Scientist: The target is a winged helix DNA-binding protein from Actinomycetes, and the binder is a nanobody. How does the starting design sit?

Target: MAATLGELAGLLIGRASRLERAIGAALSGTPLGAPHWLVLTALHGRADGATMSDVAQLVSLPAATLTRSVDRLVDHALVHRTLDGADRRRVLVGLTDRGRTTYDEHRAAVETALAAELDALAGWEREALRGLLTRTP

Starting nanobody: QVQLVESGGGLVQSGDSLRLSCTASGRSIKDFWVGWYRQAPGKRRELVADIWSGGKIDYADSVKGRFTISRDNTKDTVYLQMNSLKPEDTAVYYCNADDAETDDRYWGKGTQVTVSS

The two are predicted to dock like this:
């Protein structure tokens, strides 16, 4: 029997909540939660930093949540804001050395926790799911 | 509600020591990230030292080896021991507590530290 759209939505929402809690648990003892981790992950891949617009495209968070997350990361000295050398009216966000170290120290624990949440899916099933989810722009 | 009260500031001479205290009321401080910040006149507030709920400690480069942060959960107090003080350490020192589970952040009113040469 095919699931209704309501049932599918409930499954996706429930699974997202479990993944968020898993990230939070893996970051126990830090001031970081899932939104902060997603921002650090996005910035870790960008040595030159990124505009807030760039980060927003990489991390699917509501705009207000993204802003609060970046502000908290700046307050914790994990992220900094600088002026773009090419356009001094643009503000870039990037990892500090402490931010990069924090990311590197916790990455394995977060990945392990996420893998445990998806343990019931075979590798090919995870890849199929990724493909299905990326078809929704 | 959590309230933070800093104490221990004052006027000292270069080379002296001071111990700042940040005492929390309303909730236990054991589950919080706690940071000491300072703001000198005309400058931005900067993180000086912090202690995470899991016990990780870090310091700004400018104070490493001279300042020590510690926490006493039974007294809900975080300390900043400041040794070998310099005129450049003159600032208002603020305590901040951050609860990652609730997204709540709390700031104290600050305590003045003045270091004369």
């Amino acid at each position: 029997m095919a699931a209704t759209l309501g049932e599918l939505a409930g499954l996706l929402i429930g699974r997202a909540s479990r993944l968020e809690r898993a990230i939070g648990a893996a970051l126990s003892g830090t001031p970081l939660g899932a939104p902060h981790w997603l921002v650090l992950t996005a910035l870790h891949g960008r040595a030159d930093g990124a505009t807030m617009s760039d980060v927003a495209q990489l991390v699917s968070l509501p705009a207000a949540t993204l802003t609060r997350s970046v502000d908290r990361l700046v307050d914790h000295a994990l992220v900094h804001r600088t002026l773009d050398g090419a356009d001094r009216r643009r503000v870039l966000v990037g990892l500090t050395d402490r931010g990069r170290t924090t990311y590197d120290e916790h990455r394995a624990a977060v990945e392990t926790a996420l893998a445990a949440e998806l343990d019931a899916l075979a590798g090919w099933e995870r890849e199929a799911l990724r493909g299905l989810l990326t078809r929704t722009p | 509600q959590v309230q933070l009260v800093e104490s221990g500031g004052g006027l000292v001479q270069s080379g002296d020591s001071l111990r700042l205290s940040c005492t929390a009321s309303g909730r236990s401080i054991k589950d919080f990230w706690v940071g000491w910040y300072r703001q000198a006149p005309g400058k931005r507030r900067e993180l000086v030292a912090d202690i995470w709920s899991g016990g990780k400690i870090d310091y700004a480069d400018s104070v490493k080896g001279r300042f020590t942060i510690s926490r006493d959960n039974t007294k809900d107090t975080v300390y900043l021991q400041m040794n070998s003080l310099k005129p450049e350490d003159t600032a208002v020192y603020y305590c901040n507590a951050d609860d990652a589970e609730t997204d709540d952040r709390y700031w104290g009113k600050g305590t003045q530290v003045t270091v004369s040469s």

Colleague: All structures and binding effects here are computed, not measured, and numbering is sequential along each chain. The nanobody's Trp33, Trp52 and Ala100 gather around Pro31 in a target loop, while its Gly54 backbone hydrogen-bonds to that loop's Gly29. Salt bridges join binder Asp50 and Asp58 to target Arg98, Lys56 to Glu105, Asp98 and Asp103 to Arg72, and Arg105 to Asp75.

Scientist: What happens with Glu101 to Lys, in the binder's CDR3?

Colleague: Predicted affinity rises, and this candidate becomes the parent, the design that further substitutions build on. Neither side chain keeps a steady hold on the target, so the contacts don't explain the gain.

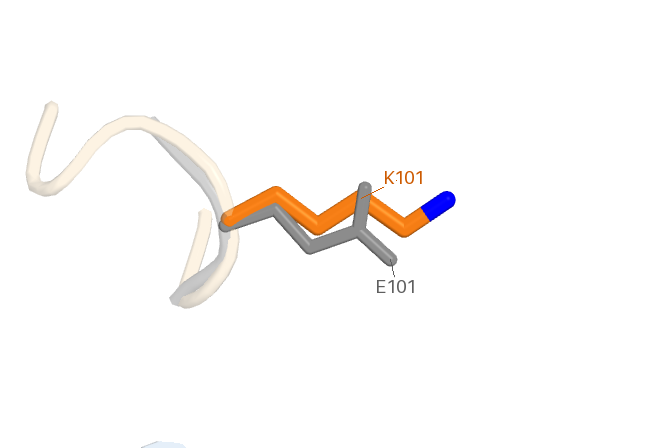
Glu101 to Lys, with no target residue near enough to draw; close-ups show old side chains in gray, new ones in orange and target residues in blue. The close-ups each come from a single predicted structure, whose polar contacts are dashed; the text goes by what most predictions agree on, which may be fewer bonds.

Scientist: And Gly54 to Ser with Asp58 to Asn, both in CDR2?

Colleague: This candidate is expected to be a stronger binder, so both carry forward. Ser54 keeps the backbone pairing with target Gly29, and adds packing and a further hydrogen bond there. Asn58 rests against target Arg98, which Asp58 only grazes in the parent, although binder Tyr37 loses packing against Asp75. Either substitution could be responsible.

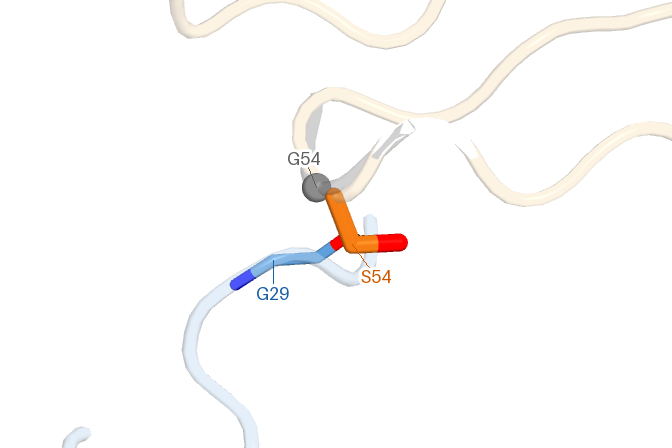
Gly54 to Ser beside target Gly29.

Scientist: What about Asp50 to Tyr with Ser54 to Ala?

Colleague: Predicted affinity falls sharply, and the parent stays. The candidate has no reliable placement on the target, so its contacts can't be read. Tyrosine cannot reproduce Asp50's salt bridge to target Arg98, and alanine lacks Ser54's hydroxyl beside Gly29; either might matter.

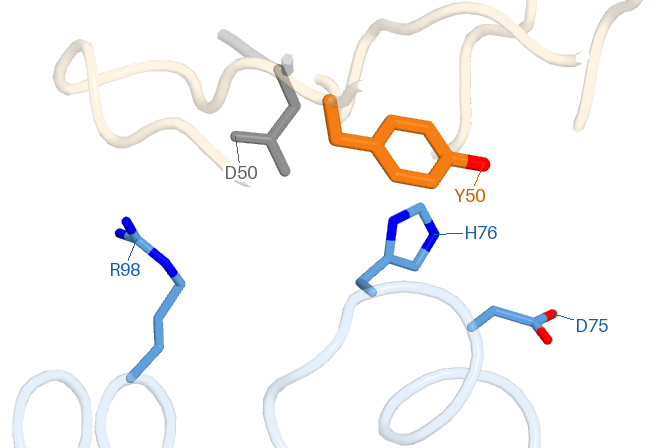
Asp50 to Tyr with target Asp75, His76 and Arg98.

Scientist: In CDR3, how do Lys101 to Arg and Arg105 to Tyr fare together?

Colleague: Predicted affinity is essentially unchanged, and neither is kept. Position 101 still has no lasting partner. Binder Arg105 forms a salt bridge with target Asp75 but lies near the like-charged Arg72. Tyrosine still leans on Arg72 and hydrogen-bonds to Asp75, so losing both attraction and repulsion may even out.

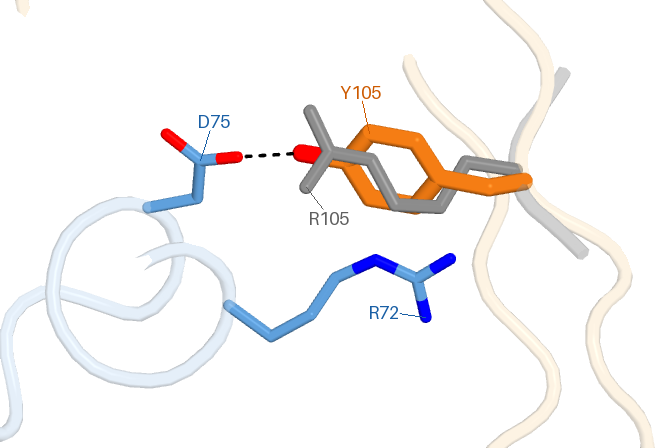
Arg105 to Tyr with target Arg72 and Asp75.

Scientist: Suppose the binder takes Asp98 to Trp and Asp99 to Ser?

Colleague: Predicted affinity holds about level, leaving the parent in place. Tryptophan gives up the aspartate's hydrogen bond to target His76 but spreads across Pro31, His36, Arg72 and His76. Ser99 loses a faint contact with Arg72. The wider packing may only offset what is lost.

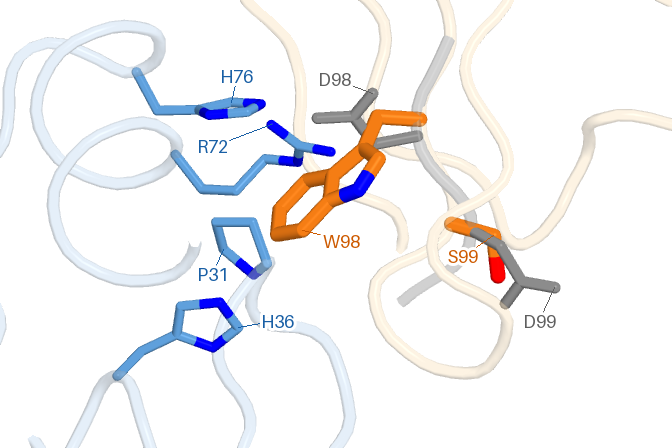
Asp98 to Trp and Asp99 to Ser with target Pro31, His36, Arg72 and His76.

Scientist: Back in CDR2, what of Ser53 to Val with Ser54 to Arg?

Colleague: That is expected to be a weaker binder, and it is set aside. Both serines hydrogen-bond to the backbone of target Gly29. Valine merely lies against that residue, and arginine only brushes Ser28 and Gly29. Losing those bonds is a plausible cause, though the pair can't be separated.

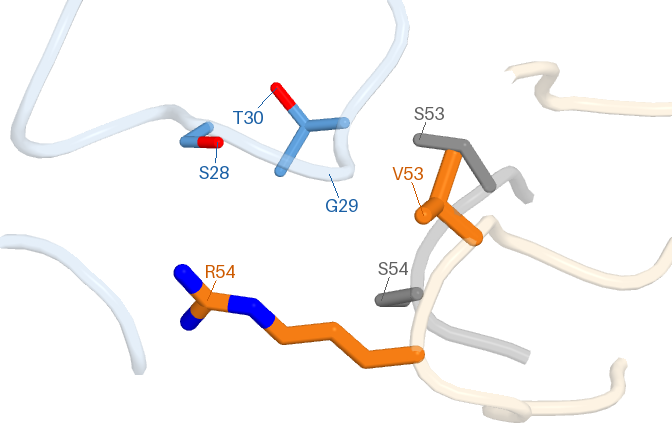
Ser54 to Arg and Ser53 to Val with target Ser28, Gly29 and Thr30.

Scientist: And Ser54 to Asn alone?

Colleague: There is little change in predicted affinity, so serine stays. Asparagine preserves the same hydrogen bonds and packing with target Gly29, suggesting that another small polar residue can do this job.

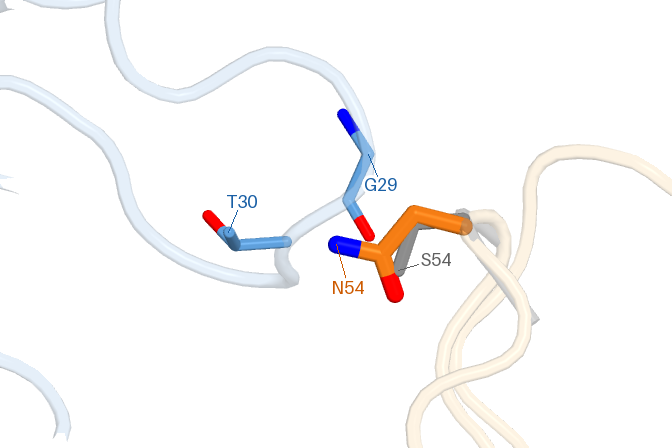
Ser54 to Asn with target Gly29 and Thr30.

Scientist: What does Trp52 to Leu do in the same loop?

Colleague: Predicted affinity falls, and tryptophan is retained. Its broad ring spans target Thr30, Pro31, Arg98 and Thr102, whereas leucine reaches only Arg98. The nanobody shifts, picking up contacts with Gly29, Leu32 and Thr101 but losing Ser54's hold on Gly29. The ring probably helps position the whole loop.

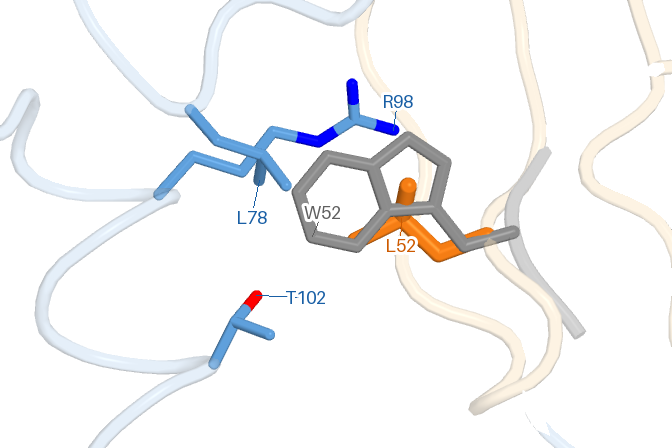
Trp52 to Leu with target Leu78, Arg98 and Thr102, the old binder overlaid on the new pose.

Scientist: How about Asp50 to Ser?

Colleague: A weaker binder is expected, so the parent stands. Serine makes no stable contact in place of the salt bridge to target Arg98. Binder Trp52 also slips from Arg98 toward Gly29, and Ser54 loses a hydrogen bond, though Tyr59's backbone gains one to Arg98. A negative charge seems valuable here.

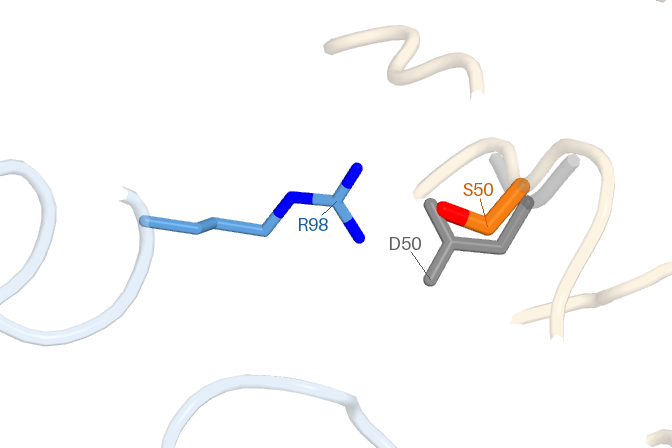
Asp50 to Ser with target Arg98.

Scientist: In the binder's CDR3, what follows from Asp98 to Ser with Ala100 to Leu?

Colleague: Predicted affinity rises substantially, making this the parent. Ala100 only skims the target loop, but leucine nestles against Pro31, His36, Arg72 and His76, and its backbone hydrogen-bonds to Pro31. Ser98 gives up the bond to His76 and makes only light contact. Binder Lys101 now reaches Thr30 and Leu32, and Leu47 meets His76, while Trp52 leaves Arg98. Filling this patch with a nonpolar side chain may help, though both residues change together.

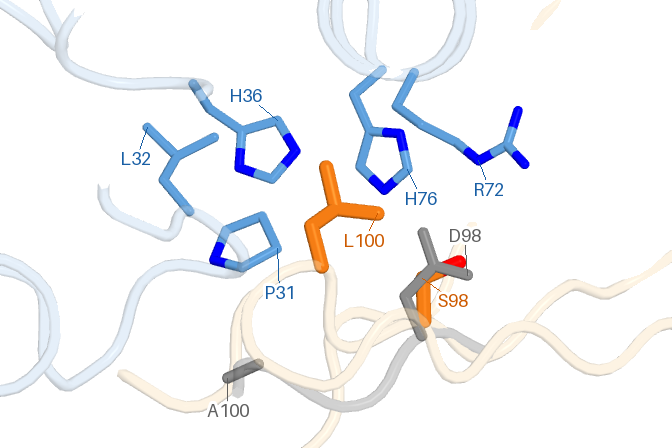
Ala100 to Leu and Asp98 to Ser with target Pro31, Leu32, His36, Arg72 and His76, the old binder overlaid on the new pose.

Scientist: What about Leu100 to Ser on that parent?

Colleague: It is expected to be a much weaker binder, and leucine stays. Serine just grazes target Thr30, losing the packing and the backbone bond to Pro31. Binder Lys101 lets go of Thr30 and Leu32, and Trp52 of Thr102. This isolates leucine's importance, and suggests that its bulk anchors CDR3.

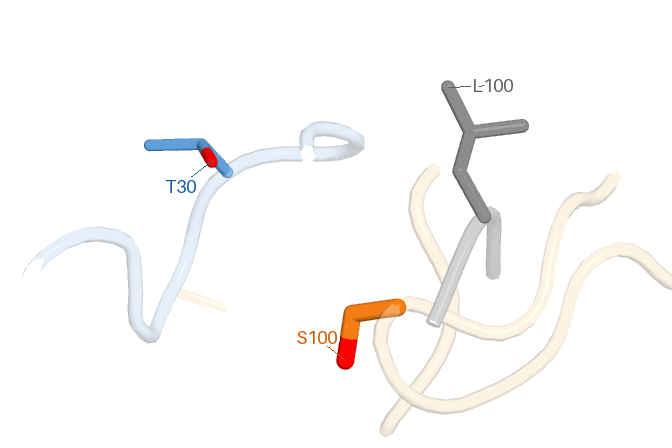
Leu100 to Ser with target Thr30.

Scientist: And Ser53 to Ile, in CDR2?

Colleague: Predicted affinity falls steeply, so it is dropped. Like valine, isoleucine touches target Gly29 without hydrogen-bonding to its backbone. That exposed backbone seems to need a polar partner, and a branched side chain may also fit poorly.

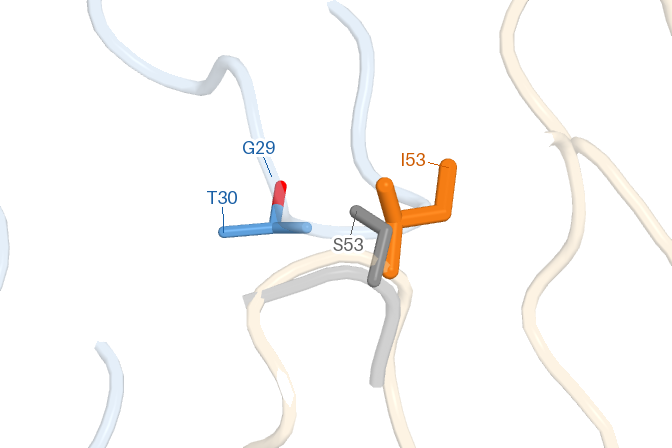
Ser53 to Ile with target Gly29 and Thr30.

Scientist: What if the binder has Tyr59 to Arg, in CDR2, with Ser98 to Lys?

Colleague: A far weaker binder is expected, with no dependable docking arrangement, and the parent is unchanged. In the parent, Tyr59 lightly touches target Arg98, and Ser98 lightly touches Pro31 and His76. Added positive charge near the target's arginines could be unfavorable, but there are no trustworthy contacts to confirm it.

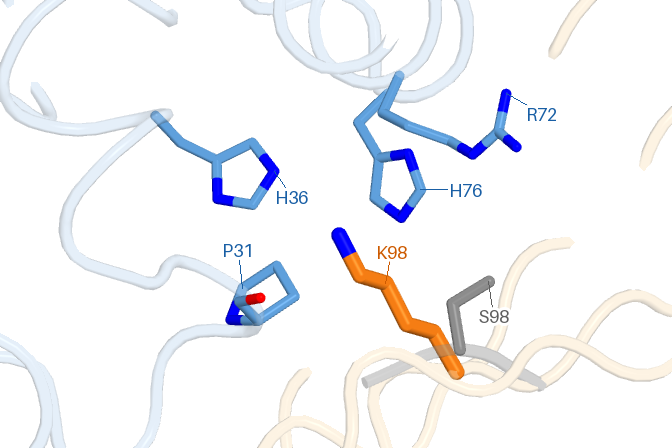
Ser98 to Lys with target Pro31, His36, Arg72 and His76, the candidate overlaid on the earlier design's pose.

Scientist: In CDR1, what comes of Trp33 to Ala?

Colleague: Predicted affinity rises, and alanine carries forward. It still meets target Pro31, though both it and binder Leu100 are now out of contact with His76. Meanwhile Trp52 regains Arg98, Ser53 pairs its backbone with Gly29, and Lys101 hydrogen-bonds to the backbone of Leu27. Removing the large ring may let the neighboring loops settle more closely.

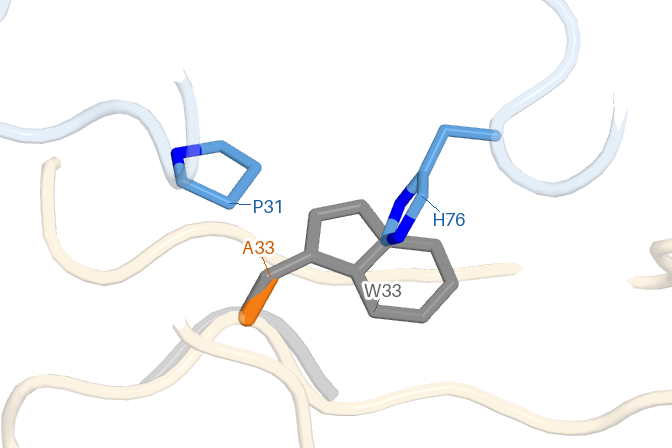
Trp33 to Ala with target Pro31 and His76.

Scientist: And Ala33 to Asn?

Colleague: The candidate is expected to be a weaker binder, so alanine remains. Asparagine keeps the Pro31 contact and adds a hydrogen bond to target Thr30's backbone, but binder Lys101 loses its backbone pairing with Pro31. As with tryptophan, a side chain larger than alanine may interfere with its neighbors.

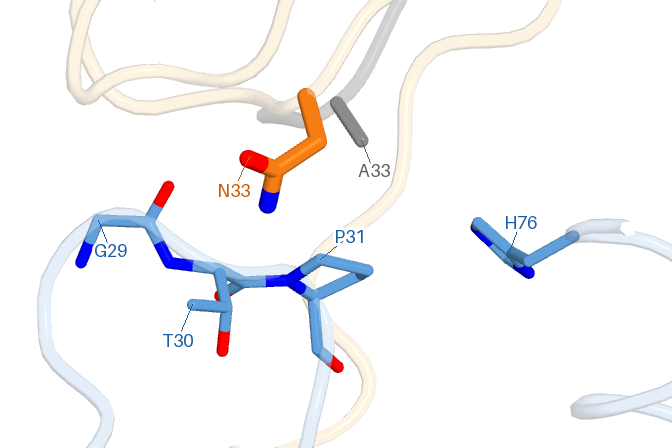
Ala33 to Asn with target Gly29, Thr30, Pro31 and His76.

Scientist: Which design comes out best overall?

Colleague: The one combining Trp33 to Ala, Gly54 to Ser, Asp58 to Asn, Asp98 to Ser, Ala100 to Leu and Glu101 to Lys. It is expected to be a much stronger binder than the start, with a confidently modelled interface.

Final nanobody: QVQLVESGGGLVQSGDSLRLSCTASGRSIKDFAVGWYRQAPGKRRELVADIWSSGKINYADSVKGRFTISRDNTKDTVYLQMNSLKPEDTAVYYCNASDLKTDDRYWGKGTQVTVSS

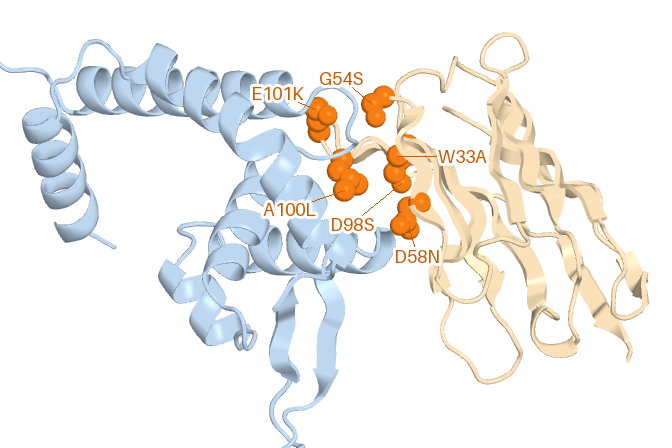
The whole final complex, with the target in pale blue, the binder in pale orange and side chains that differ from the start as orange spheres.

Scientist: So what does this target want from a binder?

Colleague: The predictions favor a close grip on the target loop from Gly29 to Leu32. On the binder, that means a broad aromatic ring at 52, serine at 53 and serine or asparagine at 54 to bond with Gly29's backbone, and little bulk at 33. Leucine at 100 covers Pro31, His36 and Arg72, while Lys101 lies along Gly24, Leu27 and Leu32 and bonds to the target backbone.

They also favor an acidic residue at 50 facing target Arg98. Binder Lys56 and Arg105 keep salt bridges to Glu105 and Asp75, though neither is tested alone. Avoid branched nonpolar residues at 53, shrinking 52 or 100, and neutralizing 50, and be wary of adding positive charge at 59 and 98 together.